# Tuning a nanobody against a Trichomonas actin-binding protein

The target is a cofilin/tropomyosin-type actin-binding protein from Trichomonas vaginalis, or possibly one domain of it.

Target sequence: MSDCSDPAIREAYEEVRKDDIDTNWLLITYAEGSDKVWTLVGKGNGGLDELKEHLNENFRGFGYLRCTTGDELSVRSKFVFITFCGDKVRLIHRTKLTVHKADVIRVIEQISISVDVSHVNDLTMEDINARLNKAGGAHYTN

Starting nanobody (VHH): QVQLQESGGGLVQPGGSLRLSCAASGTTRGFRSAGWYRQAPGKERELVASIYSTKSIYYAESVEGRFTISRDNVKNTLYLQMNSLKPEDTAMYYCRDYTITSWGQGTQVTVSS

Predicted starting complex, target first:
């Protein structure tokens, strides 16, 4: 069980979720010296490219991104939950990340799709858009 | 509200050194995850160095070995020590606290003979 109670994380989440605030991404990782406490790495309004500046092969954590799908007649915000675990992260830490995801999504609740990546170059808007287009109706057919 | 103010820029000869400072006001928490960016005329702003709450440090390949990022959270100040400066380092330098979305005004570094 991990601790995702830092108010900075919930505050960043609310900023990203709201469509009237420019903030469109946040990134979290484990606090220094811990594999149980989450801390905010950063947030911003520069989209996925800005978020990716903070990722590398040793990074493990979660991102949350607001992006827009639709056409000229209908524009909607969609929310992407990103699990990033660099390929130099040892297996035991990768396993803990997977288990601790449940604690994080209790705080970051509004998710349209989830993506799991191990390489910064695999995290692209082309892939995200393709997944969002496929997932758009599936959420309502349970 | 947290406000950031860069200082320490100036004109320096190639091979010289400068130390940039970024003072944070409106908080006593200090810098946690933060970094330095630069923008040369006609170019995109680029990340130069980051220091994270995990103590991880990143440097762009073009500055590694010459620049050192550090912080003093008693003074609420982020530093960039720039050694062996080259004309290619000429740019406006900005600091950023990654927990806020705003940018500072920047400080100009000019490396020329």
């Amino acid at each position: 069980m991990s601790d995702c109670s830092d108010p900075a994380i919930r505050e960043a989440y609310e900023e990203v979720r709201k469509d009237d605030i420019d903030t469109n991404w946040l990134l979290i990782t484990y606090a220094e010296g811990s594999d149980k406490v989450w801390t905010l790495v950063g947030k911003g309004n520069g989209g996925l490219d800005e978020l990716k500046e903070h990722l590398n092969e040793n990074f493990r954590g979660f991102g949350y991104l607001r992006c827009t799908t639709g056409d000229e007649l209908s524009v909607r915000s969609k929310f992407v939950f990103i699990t990033f675990c660099g390929d130099k992260v040892r297996l035991i830490h990768r396993t803990k990340l997977t288990v601790h995801k449940a604690d994080v999504i209790r705080v970051i609740e509004q998710i349209s799709i989830s993506v799991d990546v191990s390489h910064v170059n695999d995290l692209t808007m082309e892939d995200i858009n393709a997944r969002l287009n496929k997932a758009g109706g599936a959420h309502y057919t349970n | 509200q947290v406000q950031l103010q860069e200082s320490g820029g100036g004109l320096v000869q190639p091979g010289g050194s400068l130390r940039l400072s970024c003072a944070a006001s409106g908080t006593t928490r200090g810098f946690r995850s933060a970094g330095w960016y630069r923008q040369a005329p006609g170019k995109e702003r680029e990340l130069v160095a980051s220091i994270y709450s995990t103590k991880s440090i990143y440097y762009a390949e073009s500055v590694e070995g010459r620049f050192t990022i550090s912080r003093d959270n008693v003074k609420n100040t982020l530093y960039l020590q720039m050694n062996s400066l080259k004309p290619e380092d000429t740019a406006m330098y900005y600091c950023r606290d990654y927990t806020i979305t705003s940018w500072g005004q920047g400080t100009q570094v000019t490396v020329s003979s």

The target's site combines strand residues (Trp25, Thr29, Tyr30 and Thr39 through Gly44), a helical face (Glu50, Glu53 and His54) and loop residues (Asp6, Glu32 and Asn45). The nanobody meets it mainly through its CDR2 and CDR3 loops, while framework residues Tyr37 and Leu47 contact target Glu53. Numbering runs sequentially along each chain and follows no antibody scheme.

All structures and binding outcomes here are computed predictions, with no measurements behind them. Each candidate mutates the reference, the best nanobody so far, and is compared with it.

## Candidate 1: S53Q

Binder Ser53, in CDR2, only grazes target Glu32 and Thr39. What does a longer, neutral glutamine do?

Prediction: Affinity stays about level, and the reference is unchanged. Gln53 hydrogen-bonds to target Thr39, and binder Thr99 gains a backbone hydrogen bond to target Lys43. These bonds may only repay the cost of displacing water and ordering a flexible side chain.

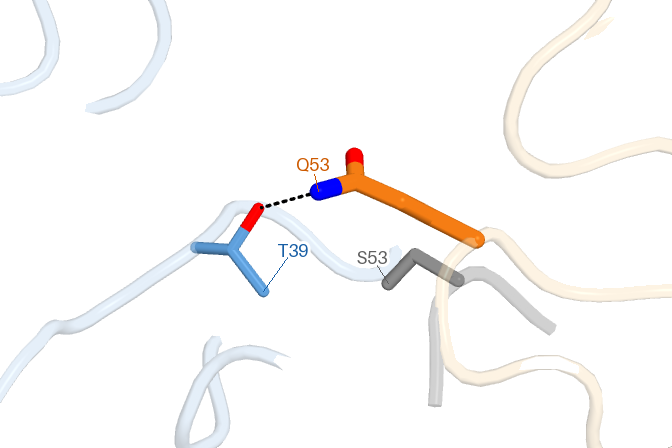
S53Q beside target Thr39, with the old side chain gray, the new one orange and target residues blue. Throughout, dashed lines are the polar contacts of just the one model drawn; a bond that most other predictions lack is treated as absent in the text.

## Candidate 2: S53R

The same serine lies near the target's acidic Glu32. How does a positive arginine fare?

Prediction: The candidate is predicted to bind far worse, with no reliable placement on the target. A nearby opposite charge does not guarantee a salt bridge, and arginine may be too large here.

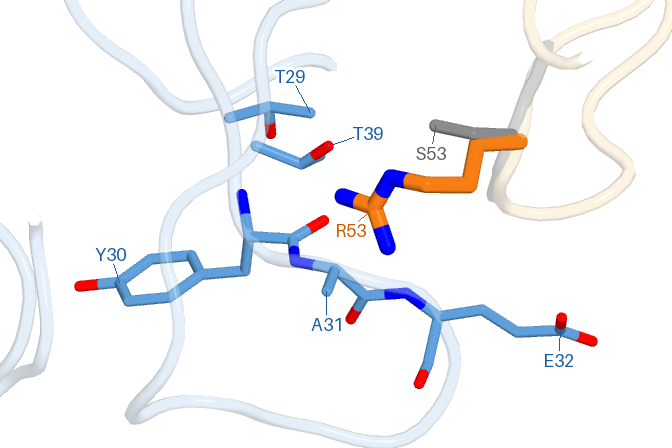
S53R overlaid on the reference pose, near target Glu32 and Thr39.

## Candidate 3: S33D, Y98S, T99S

In CDR1, binder Ser33 brushes target Val41. In CDR3, Tyr98 rests against target His54 and shares a backbone hydrogen bond with target Lys43, while Thr99 contacts target Leu40. What follows from adding an acid and shrinking two side chains?

Prediction: Predicted affinity falls sharply, and the binding arrangement becomes uncertain. Lost packing or a charge beside nonpolar valine could be responsible, but this candidate cannot separate them.

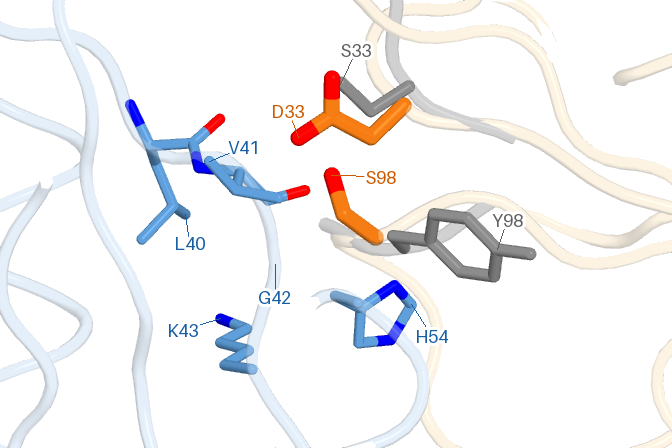
Y98S and S33D overlaid on the reference pose, near target Val41, Lys43 and His54.

## Candidate 4: Y98S

Serine retains the backbone atoms with which binder Tyr98 bonds to target Lys43, but lacks the ring that meets His54. Is the backbone enough?

Prediction: Binding is predicted to be much weaker, with no dependable pose. The ring probably supplies packing that holds CDR3 against the strand. This mutation alone could account for candidate 3.

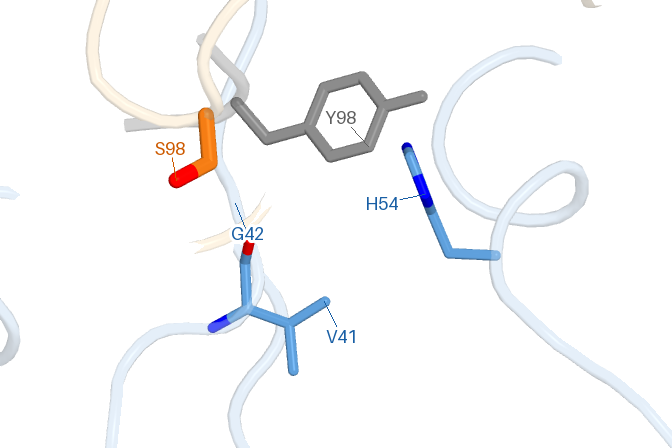
Y98S overlaid on the reference pose, near target Val41 and His54.

## Candidate 5: S53G

Binder Ser53 makes only slight contact with target Glu32 and Thr39. What happens when its side chain is removed?

Prediction: The mutation is expected to hurt badly, leaving the nanobody's position unresolved. Such faint contacts do not explain the loss; glycine may make CDR2 too flexible.

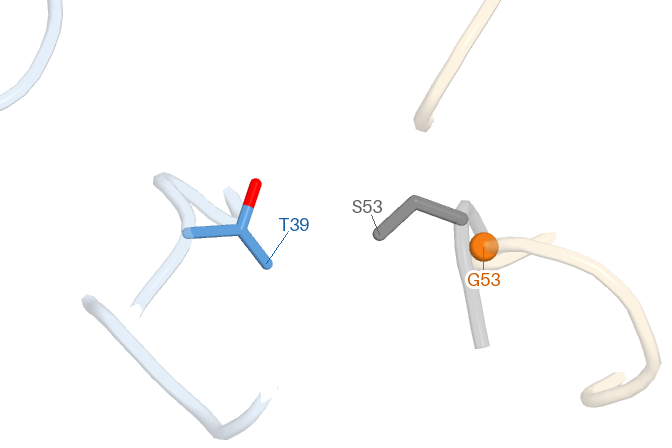
S53G overlaid on the reference pose, near target Thr39.

## Candidate 6: S53G, R96Y, I100K

Binder Ser53 lies near target Thr39. In CDR3, Arg96 forms a salt bridge with target Glu50 and a hydrogen bond to the backbone of target Lys43, a residue Ile100 skims. How does this combination compare?

Prediction: Predicted affinity drops steeply, and no clear pose emerges. Tyrosine cannot replace the salt bridge, but S53G is damaging by itself, so the other mutations' effects are unknown.

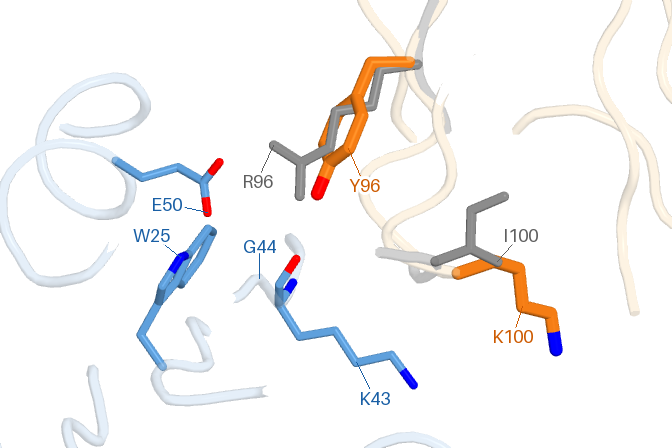
R96Y and I100K overlaid on the reference pose, near target Lys43 and Glu50.

## Candidate 7: Y52I

Binder Tyr52, in CDR2, lies against target Val41 and His54 and hydrogen-bonds to the histidine. How does nonpolar, branched isoleucine compare?

Prediction: This candidate is predicted to bind far more weakly, and its placement is unreliable. Isoleucine might suit the valine, but it probably lacks the reach to span strand and helix, and its side chain cannot hydrogen-bond.

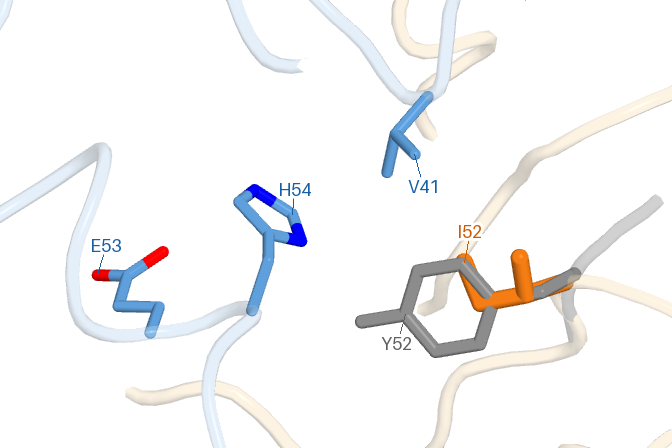
Y52I overlaid on the reference pose, near target Val41 and His54.

## Candidate 8: Y98H

Binder Tyr98 sets its ring against target His54. What does a different aromatic ring do there?

Prediction: A large fall in affinity is predicted, without a trustworthy pose. Histidine is smaller and more polar than tyrosine. Taken with Y98S, this suggests that the position needs a broad, nonpolar surface.

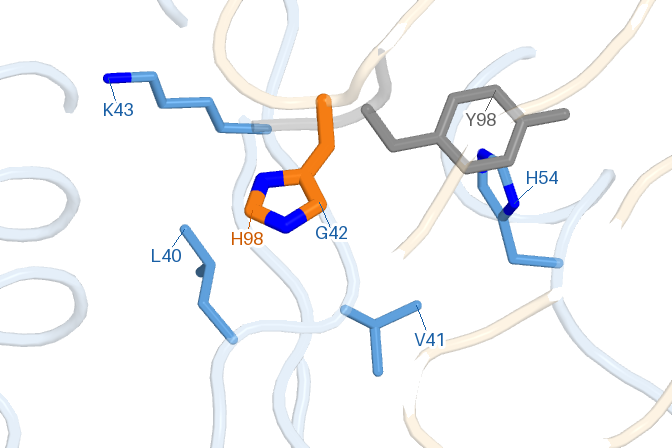
Y98H overlaid on the reference pose, near target Val41, Lys43 and His54.

## Candidate 9: R96G

Binder Arg96 links target Glu50 to the backbone of target Lys43. What is the effect of glycine here?

Prediction: The nanobody is predicted to bind much worse and finds no settled position. Glycine can make neither side-chain interaction, and it may also loosen the base of CDR3.

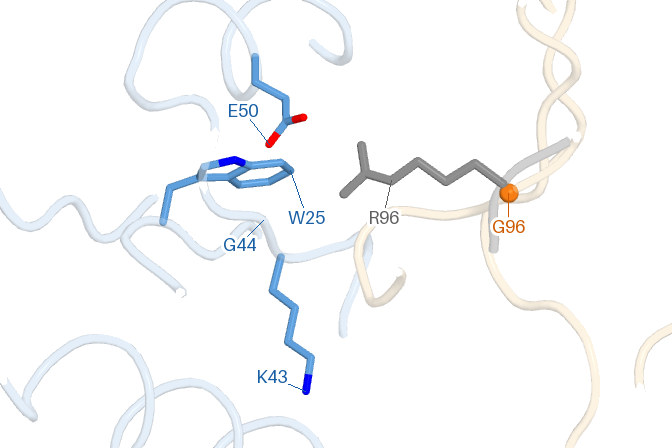
R96G overlaid on the reference pose, near target Lys43 and Glu50.

## Candidate 10: R96N

Asparagine can donate hydrogen bonds, as binder Arg96 does toward target Lys43 and Glu50. Can it fill the same role?

Prediction: The mutation is expected to hurt greatly, and the pose is again uncertain. Polarity alone seems insufficient; arginine's length and charge are probably what let it engage both partners.

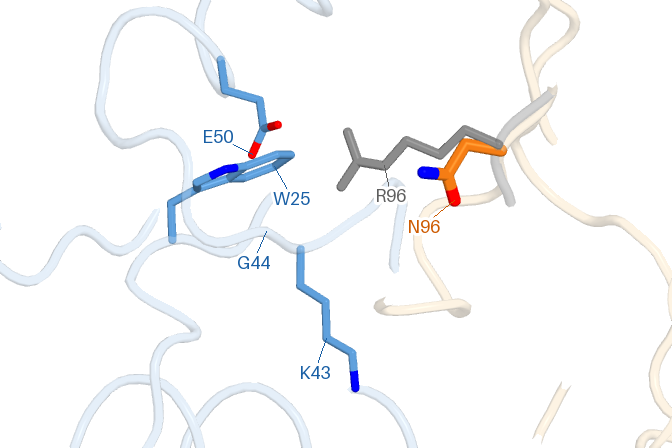
R96N overlaid on the reference pose, near target Lys43 and Glu50.

## Candidate 11: R96E, T99V, I100K

Binder Arg96 pairs with target Glu50, Thr99 meets target Leu40, and Ile100 lightly contacts target Lys43. What comes of rearranging charge along CDR3 and making position 99 nonpolar?

Prediction: Predicted affinity falls, with no well-defined pose. Binder Glu96 could repel target Glu50, and binder Lys100 could repel target Lys43, though neither effect is isolated. Nothing in the contacts explains why the loss is milder than with the single Arg96 mutations.

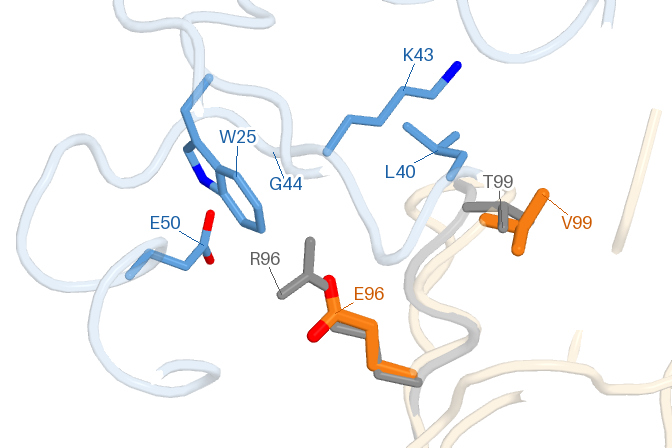
R96E and T99V overlaid on the reference pose, near target Leu40, Lys43 and Glu50.

## Candidate 12: T54N, Y98S, T99N

Binder Thr54, in CDR2, skirts target Thr29, Tyr30 and Glu32. Binder Tyr98 contacts target Lys43 and His54, and Thr99 contacts target Leu40. How do two asparagines and a serine perform?

Prediction: Binding is predicted to be far weaker, and the complex is poorly defined. The asparagines do not offset Y98S, and their own effects remain hidden.

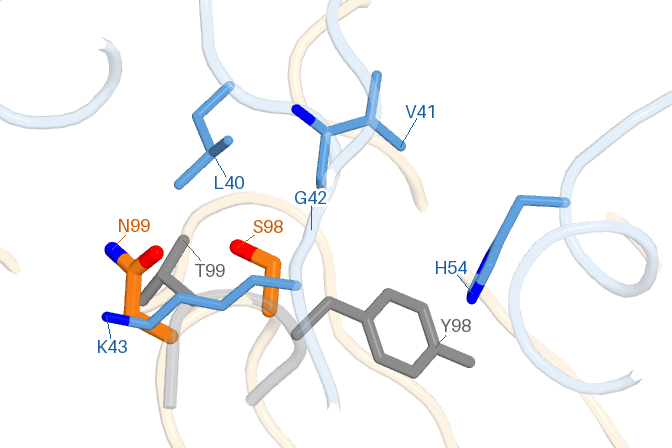
Y98S and T99N overlaid on the reference pose, near target Leu40, Lys43 and His54.

## Candidate 13: T101D

Binder Thr101, in CDR3, sits against target Lys43 and Gly44. What does a negative charge of similar size do?

Prediction: Predicted affinity rises, and this candidate becomes the reference. Asp101 keeps both contacts, while binder Arg32 in CDR1 gains a salt bridge with target Asp6. The acid may complement the nearby lysine, although no salt bridge between them appears.

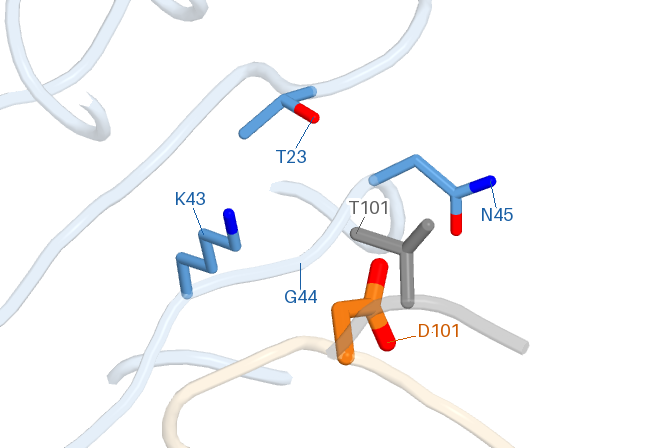
T101D beside target Lys43, Gly44 and Asn45.

## Candidate 14: Y52D, Y98S, I100A

Binder Tyr52 and Tyr98 both contact target His54, and Ile100 grazes target Lys43. With Asp101 in place, what happens when all three shrink?

Prediction: The candidate is predicted to bind far worse, with no credible pose. Removing both rings around the histidine is a likely cause, consistent with the single mutations at 52 and 98. I100A cannot be judged separately.

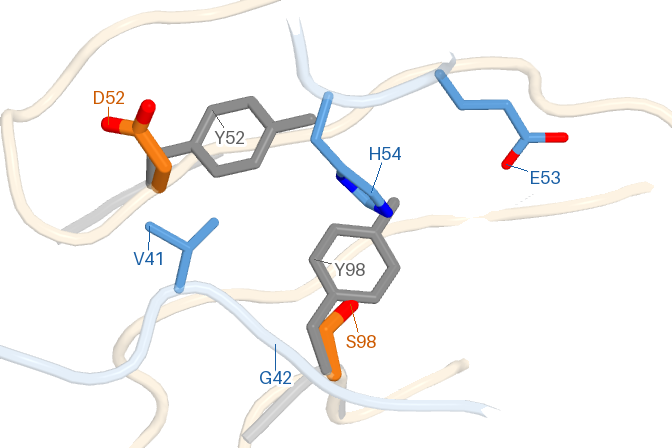
Y52D and Y98S overlaid on the reference pose, near target Val41 and His54.

## Candidate 15: Y98F

Binder Tyr98 contacts target His54 through its side chain and target Lys43 through its backbone. What does removing just the hydroxyl do?

Prediction: The nanobody is predicted to bind more tightly, so Y98F joins T101D in the reference. Phe98 preserves both contacts. Unlike serine or histidine, it keeps the six-membered ring, and it may gain by shedding a polar group that has no hydrogen-bond partner on the target.

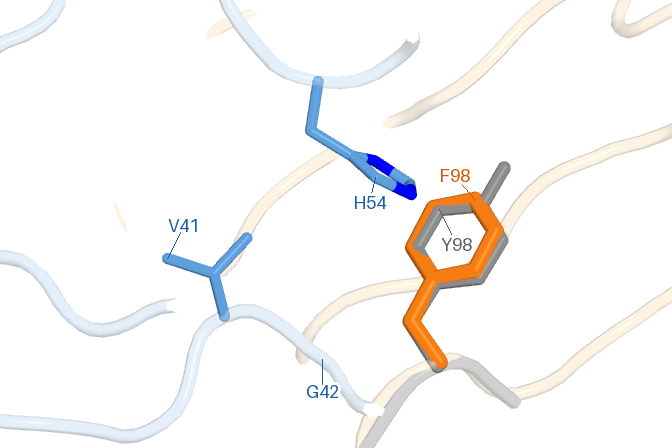
Y98F beside target Val41, Gly42 and His54.

## Candidate 16: D101Y

Binder Asp101 lies against target Lys43 and Gly44. How does a large, neutral ring fare there?

Prediction: Predicted affinity falls a long way, and the pose becomes doubtful. Uncharged threonine is tolerated here, so tyrosine's bulk probably matters in addition to the lost charge.

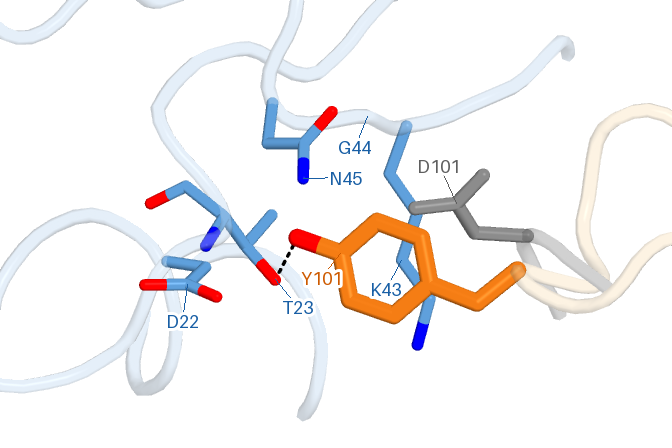
D101Y near target Lys43, Gly44 and Asn45.

## Candidate 17: S53V, K55G, I100T

Binder Ser53 grazes target Glu32 and Thr39. Also in CDR2, Lys55 rests on target Glu32 and forms a salt bridge with it, while Ile100 in CDR3 skims target Lys43. What is the net effect of these mutations?

Prediction: This candidate is predicted to bind better, and all three mutations enter the reference. Val53 now nestles against target Thr39, Gly55 gives up the salt bridge, and Thr100 remains peripheral. Compact valine may add packing without arginine's bulk or glycine's looseness, but no single mutation can take the credit. The salt bridge is dispensable, at least in this combination.

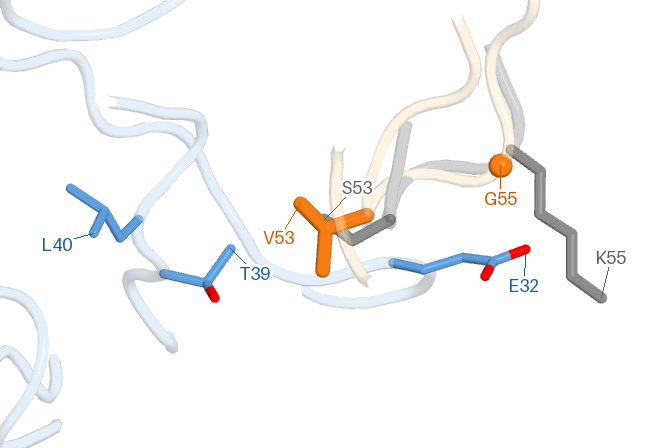
S53V and K55G beside target Glu32, Thr39 and Leu40.

## Candidate 18: T99R

Binder Thr99 contacts target Leu40, in a part of the site near acidic Asp6. What does arginine bring?

Prediction: The mutation is expected to hurt severely, and the reference stands. Arg99 forms a salt bridge with target Asp6 but loses the packing against Leu40. A snug contact may be worth more than this ion pair, particularly as binder Arg32 already engages Asp6 in the reference.

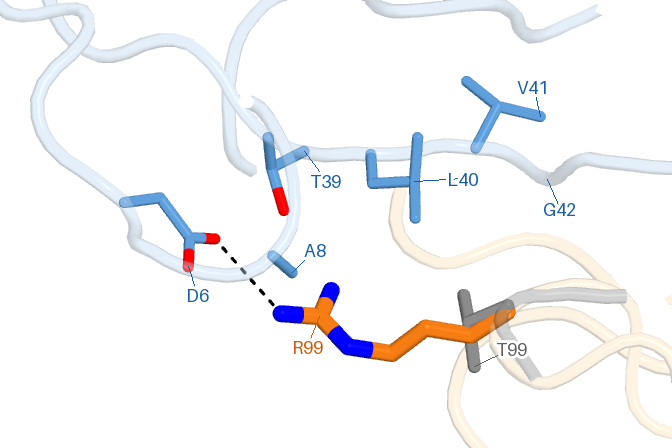
T99R near target Asp6, Thr39 and Leu40.

## The resulting design

Candidate 17 is the best overall, carrying S53V, K55G, Y98F, I100T and T101D. It is predicted to bind far better than the starting nanobody, and its modelled interface is moderately confident.

Final sequence: QVQLQESGGGLVQPGGSLRLSCAASGTTRGFRSAGWYRQAPGKERELVASIYVTGSIYYAESVEGRFTISRDNVKNTLYLQMNSLKPEDTAMYYCRDFTTDSWGQGTQVTVSS

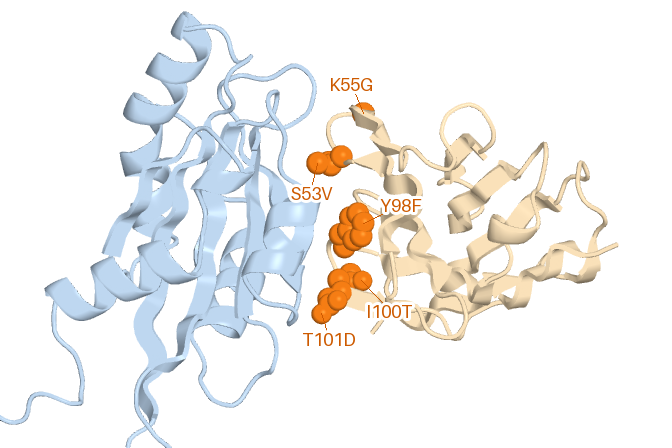
The whole final complex, with the target pale blue, the binder pale orange and side chains that differ from the start shown as orange spheres.

## What this target wants from a binder

The predictions favor a binder that spans the target's Thr39–Gly44 strand and the neighboring helix. Target His54 is best met by two rings: binder Tyr52, which also hydrogen-bonds to it and covers Val41, and binder Phe98, whose backbone bonds to target Lys43. Position 96 favors long, positive arginine, linking target Glu50 to the Lys43 backbone.

Around this core, compact side chains are favored: aspartate at 101 beside target Lys43 and Gly44, threonine at 99 against Leu40, and possibly valine at 53 against Thr39. The modelled interface also includes binder Arg32 with target Asp6 and Thr39, Ser33 with Val41, and Tyr37 with Glu53, although none of these is mutated on its own.

The predictions argue against giving up the rings at 52 and 98, replacing Arg96, or placing glycine or arginine at 53, arginine at 99 or tyrosine at 101. They reward close fit more consistently than extra hydrogen bonds or salt bridges.